The site on this Enterobacterales phage protein posed a mixed chemical problem: a binder had to cover hydrophobic side chains on strands and loops while accommodating the charged and polar groups among them. All structures and binding effects described here were computed, not measured.

Target sequence: MKKITLLLMLLASTQADATVNQWTRTWVQGVTEYRIQGKDGAELLLTCSPDDNAFVQYSAPDGKTLTSGNDDGRSVQAQVDSGDTFLINDTFSDAGGSNFEAFWDAARKSHRIHITATGLPSATFTFSNAAKILPEFDKSGCLTRM

Starting design, an 80-residue helical minibinder: MTKAEVLAEVEAKFNAVVRVVNETQDREFVNNPERARAKVAEMEEEARAGGVDPKSEGFRRVKHKFYRELFILRLELEKQ

Target residues are labelled as such; all others belong to the binder. Each mutant was built on and compared with the current lead, initially the starting design.

R60→N + R61→K replaced two helix 4 arginines that lay against target M146 and F92, respectively. The predicted effect was negative. The mutant could not be placed reliably on the target, perhaps because the shorter side chains covered these loop residues less well.

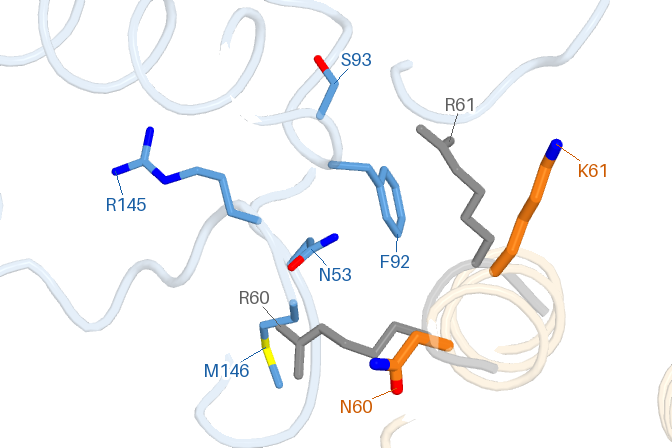
R60→N + R61→K near target F92, R145 and M146, with old side chains gray, new ones orange and target residues blue. Here and below, any dashes link polar atoms that lie close in one sampled model; the text follows the consensus of the predictions, so the two can differ.

K63→V + H64→V altered a lysine that grazed target D51 and a histidine that hydrogen-bonded to target D52 and touched target F92. The pair was predicted to be very damaging. No dependable complex emerged; adjacent β-branched valines may have destabilized the helix.

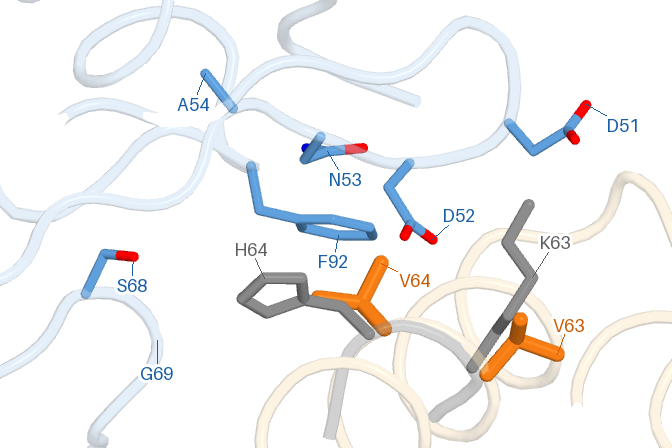
K63→V + H64→V near target D51, D52 and F92.

In Y67→R + R68→K, the tyrosine had rested on target D52, while the arginine had touched target F55 and hydrogen-bonded to the target S68 backbone. These mutations were predicted to be tolerated, with little change, and were not kept. R67 contacted target D51 and D52, and K68 preserved the arginine's contacts while adding hydrogen bonds to target T67 and N70. Long cationic side chains apparently suited these polar loops.

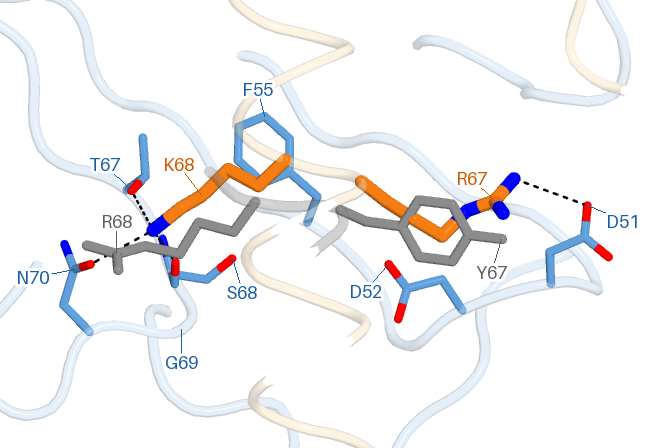
Y67→R + R68→K beside target D51, D52, F55, T67, S68 and N70.

R60→D + R74→N removed one arginine lying on target M146 and another salt-bridged to target E33. The mutant underperformed badly in silico. Its placement was uncertain, but losing positive charge plausibly hurt at this acidic site.

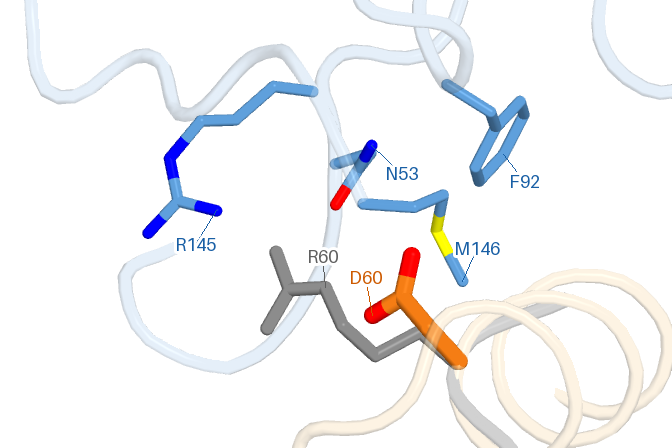
R60→D, overlaid on the earlier design's pose, near target F92, R145 and M146.

R60→K + F71→D changed the arginine beside target M146 and a ring covering target L45 and F55. It was computed to be highly unfavorable. No clear binding mode remained, probably in part because a carboxylate is costly to bury against hydrophobic strands.

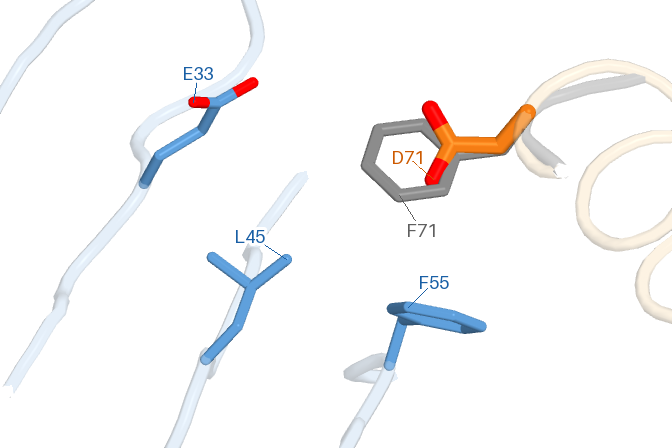
F71→D, overlaid on the earlier design's pose, near target E33, L45 and F55.

F59→L + R61→Q involved a phenylalanine without lasting target contact and the arginine on target F92. It was predicted to weaken binding greatly. The complex was poorly defined, and either disturbed packing within the binder or loss of the arginine could have been responsible.

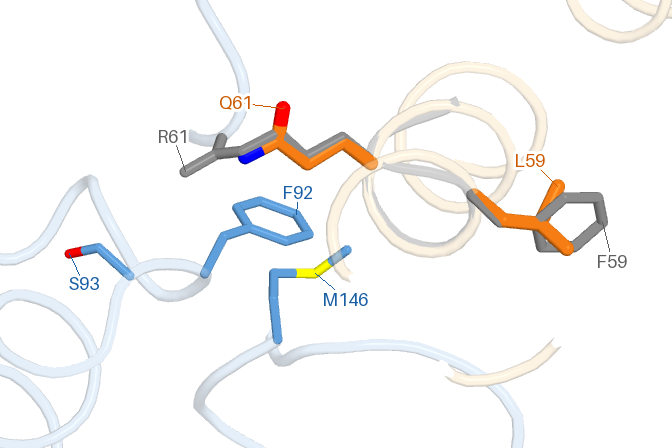
F59→L + R61→Q, overlaid on the earlier design's pose, near target F92, S93 and M146.

H64→R + Y67→N replaced two partners of target D52, of which H64 also touched target F92. The predicted effect was roughly neutral, and the current lead stayed. R64 still met target F92 but lacked the hydrogen bond, and N67 only brushed target D52. R61, R68 and F71 each lost some packing, and E78 approached the like-charged target E33. The contacts did not explain this tolerance.

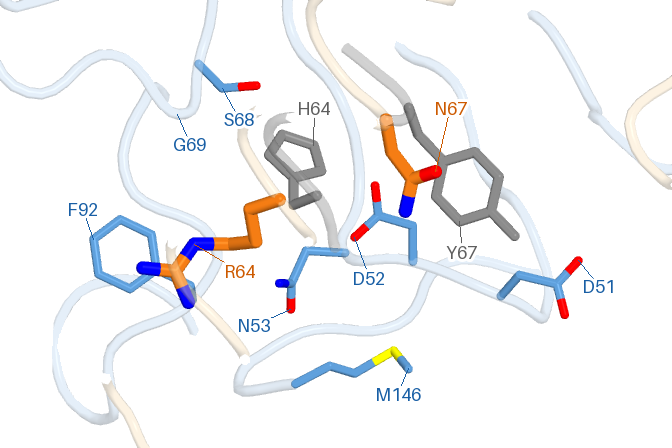
H64→R + Y67→N near target D51, D52 and F92.

E57→R + R68→P changed a glutamate with no regular target partner and the arginine engaging target F55 and S68. This mutant underperformed in silico. It had no reliable docked position, consistent with proline disrupting helix 4.

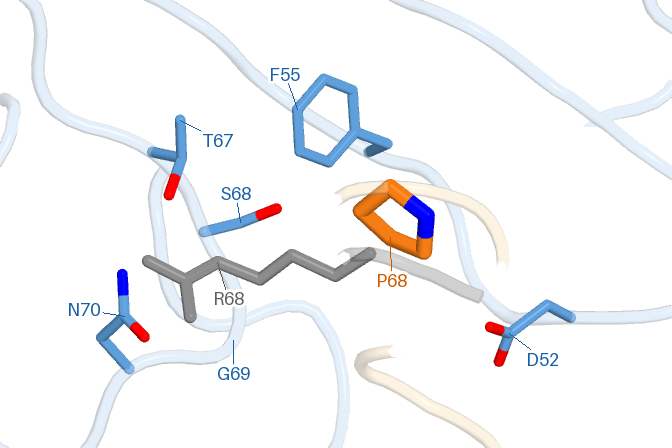
R68→P beside target F55, T67, S68 and N70.

V10→I + L77→F altered positions in helices 1 and 4, neither in sustained contact with the target. The pair was predicted to be highly advantageous, and the mutant became the current lead. Neither new residue engaged the target, and F71 lost contact with target L45, so the interface offered no explanation. One or both larger side chains may have improved the binder's own packing.

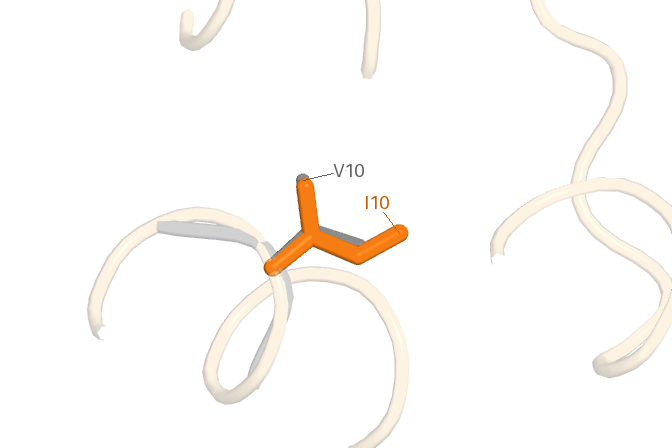
V10→I, with the old binder overlaid on the new pose and no target residue close enough to draw.

K39→Y + V62→A, in helices 3 and 4, likewise changed residues lacking stable target contacts. The predicted effect was strongly negative. Both stayed off the interface, although R60 gained a hydrogen bond to the target M146 backbone. The cost may have arisen within the binder's fold.

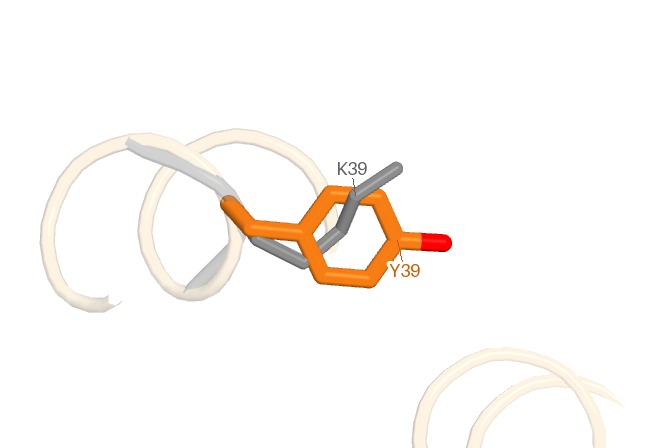
K39→Y, with the old binder overlaid on the new pose and no target residue close enough to draw.

E45→K + R60→K replaced a helix 3 glutamate outside the interface and an arginine that now spanned target F92 and M146. Binding was predicted to weaken sharply. K60 retained only target M146, and H64 also lost target F92. Poorer coverage of that ring, or the charge reversal at 45, may have contributed.

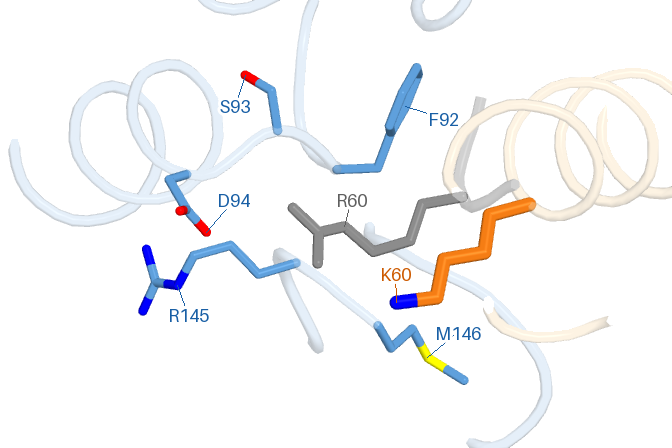
R60→K near target F92, R145 and M146.

In K63→E + Y67→K, the lysine had no persistent target partner, while the tyrosine lay across target D51 and D52. The combination was computed to be very unfavorable. K67 touched target D52 and hydrogen-bonded to the target D51 backbone. N31 and F71 picked up target Q29 and V31, respectively, but R37 lost its packing against target D51. Placing glutamate near this acidic loop was a plausible liability.

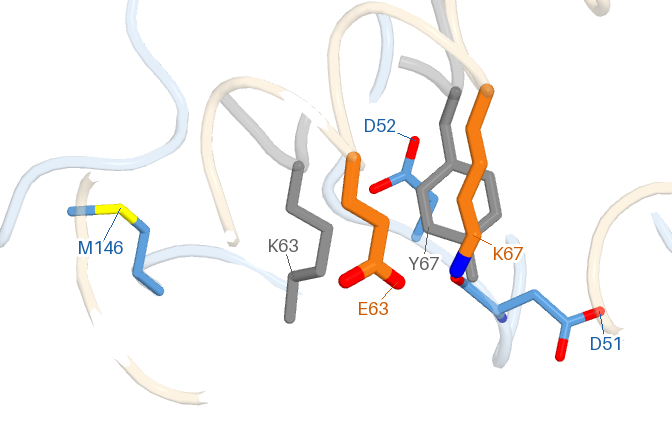
K63→E + Y67→K near target D51, D52 and M146.

K63→W + H64→Y exchanged the same lysine and the histidine bridging target D52 and F92. The mutant underperformed by a wide margin in silico. No trustworthy arrangement was found; the bulky rings may have crowded the target loops.

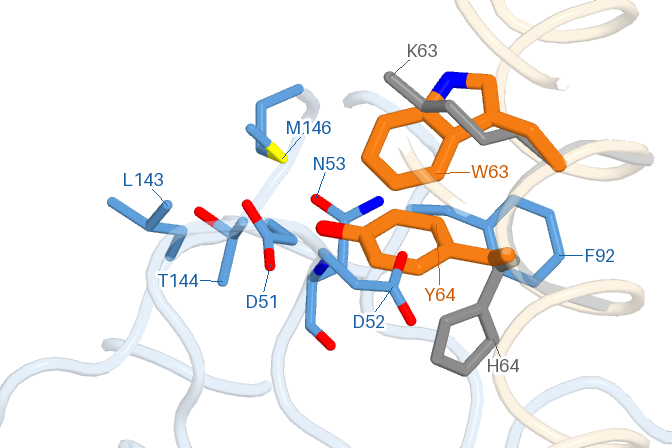
K63→W + H64→Y, overlaid on the earlier design's pose, near target D51, D52, F92 and M146.

K65→L + Y67→T replaced a lysine without firm target contact and the tyrosine over target D51 and D52. It was predicted to be damaging. L65 skimmed target G69, T67 hydrogen-bonded to target D52, and R60 bonded to the target M146 backbone. These gains may not have offset the lost positive charge near an acidic surface.

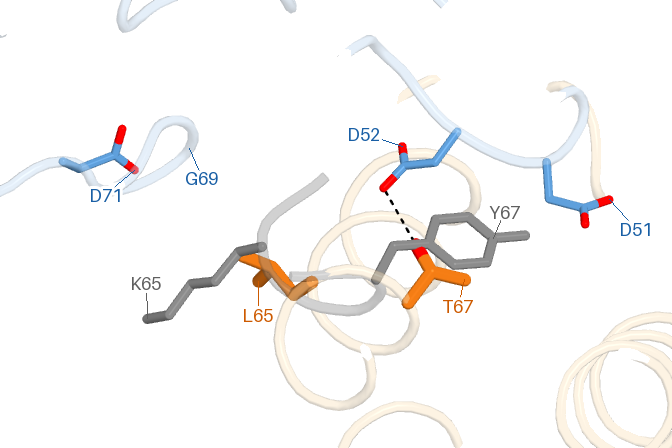
K65→L + Y67→T near target D51, D52, G69 and D71.

E57→M + R61→Q changed a glutamate grazing target F92 and an arginine that lay on that ring and now formed a salt bridge with target D71. The predicted effect was markedly negative. Both new residues contacted target F92, F71 regained target L45, and R60 bonded to the target M146 backbone. R68 traded its hydrogen bond with target T67 for one with the target G69 backbone. Losing the arginine and its salt bridge possibly outweighed the added packing.

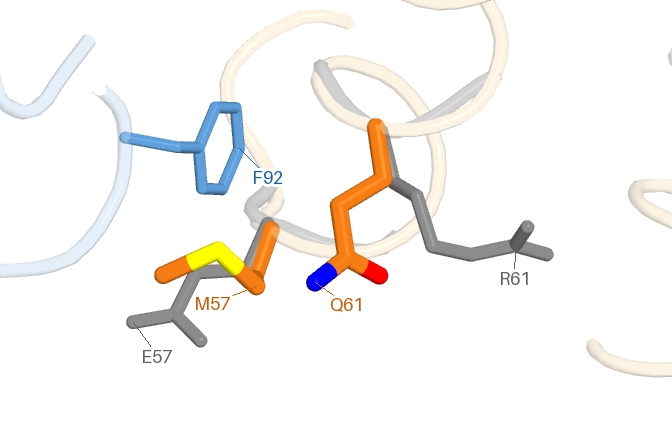
E57→M + R61→Q beside target F92, with the old binder overlaid on the new pose.

F71→M + L73→R replaced a ring then resting on target T47 and F55 and a leucine outside the interface. This mutant far outperformed the current lead in silico and took its place. M71 contacted target V31 and F55, R73 found no steady target partner, and E78 gained a salt bridge to target R35. Flexible methionine may have fitted the strands better, and the added charge may have helped, but neither mutation was tested alone.

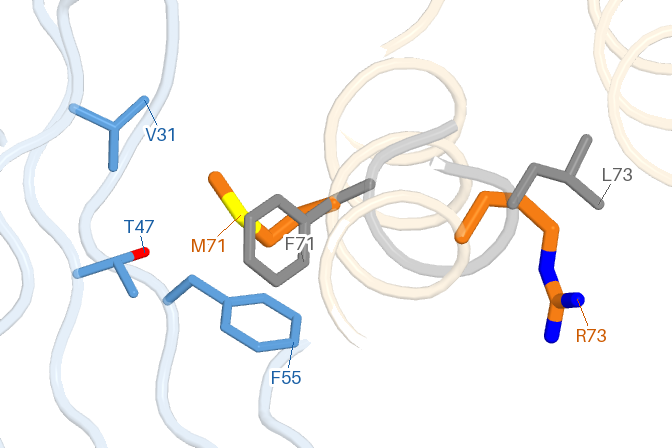
F71→M + L73→R near target V31, T47 and F55.

R60→K + R61→E altered both arginines on target F92, with R60 now also hydrogen-bonded to the target R145 backbone. It was computed to be strongly unfavorable. Both replacements still touched target F92 and K60 reached target M146, but the backbone bond disappeared, as did R68's packing against target N70 and E78's salt bridge. Contact with the ring seemingly could not substitute for arginine's polar interactions.

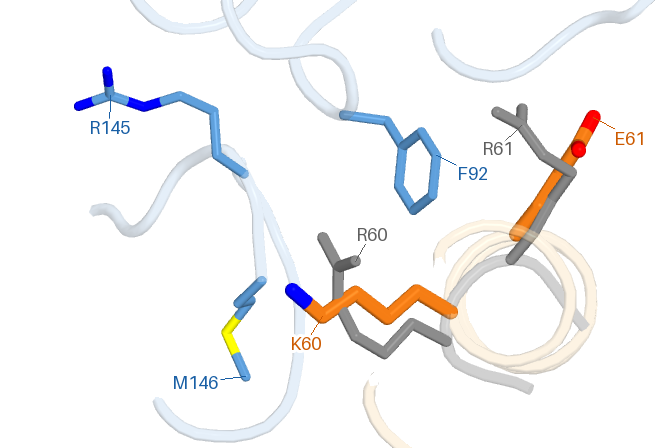
R60→K + R61→E near target F92, R145 and M146.

L75→H + E78→W changed a leucine covering target L45 and F55 and a glutamate paired with target R35, though close to target E33. The mutations were predicted to be severely damaging. H75 kept only target L45, W78 made no lasting contact, and R68 lost target N70, while M71 gained target T47. Reduced hydrophobic cover and the missing salt bridge were both likely causes.

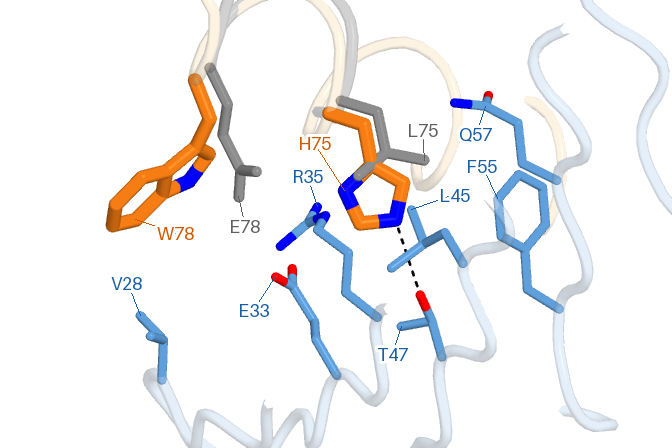
L75→H + E78→W near target E33, R35, L45 and F55.

The best design overall carried V10→I + F71→M + L73→R + L77→F. It far outperformed the start in silico, and its interface was modelled with confidence.

Final sequence: MTKAEVLAEIEAKFNAVVRVVNETQDREFVNNPERARAKVAEMEEEARAGGVDPKSEGFRRVKHKFYRELMIRRLEFEKQ

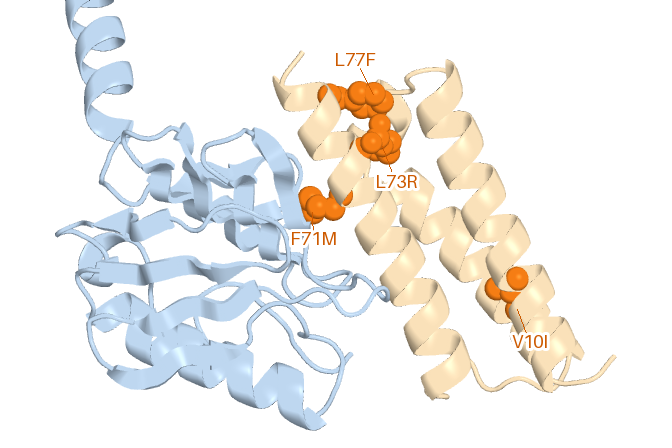
The final complex, with the target pale blue, the binder pale orange and side chains that differ from the start as orange spheres.

The predictions favored an interface carried by helix 4, supported by a salt bridge from R37 to target D51. At one end, they favored arginines at 60 and 61 against target F92; every mutant replacing either fared worse, even with lysine. In the middle, they favored hydrogen-bonding side chains: H64 and Y67 at target D52, and arginine or lysine at 68 near target T67 and S68. Arginine at 64 and arginine or asparagine at 67 were also tolerated. Over target V31, L45 and F55, they favored hydrophobic M71, I72 and L75, flanked by R74 bonding to the target V28 backbone and E78 pairing with target R35.

Because mutations came in pairs, these preferences remained inferences. The predictions argued against acidic residues at 60, 61, 63 or 71, loss of K63, and proline or adjacent valines within helix 4. They also shifted greatly in both directions with residues outside the interface, suggesting that this target favored a well-packed scaffold behind the binding helix.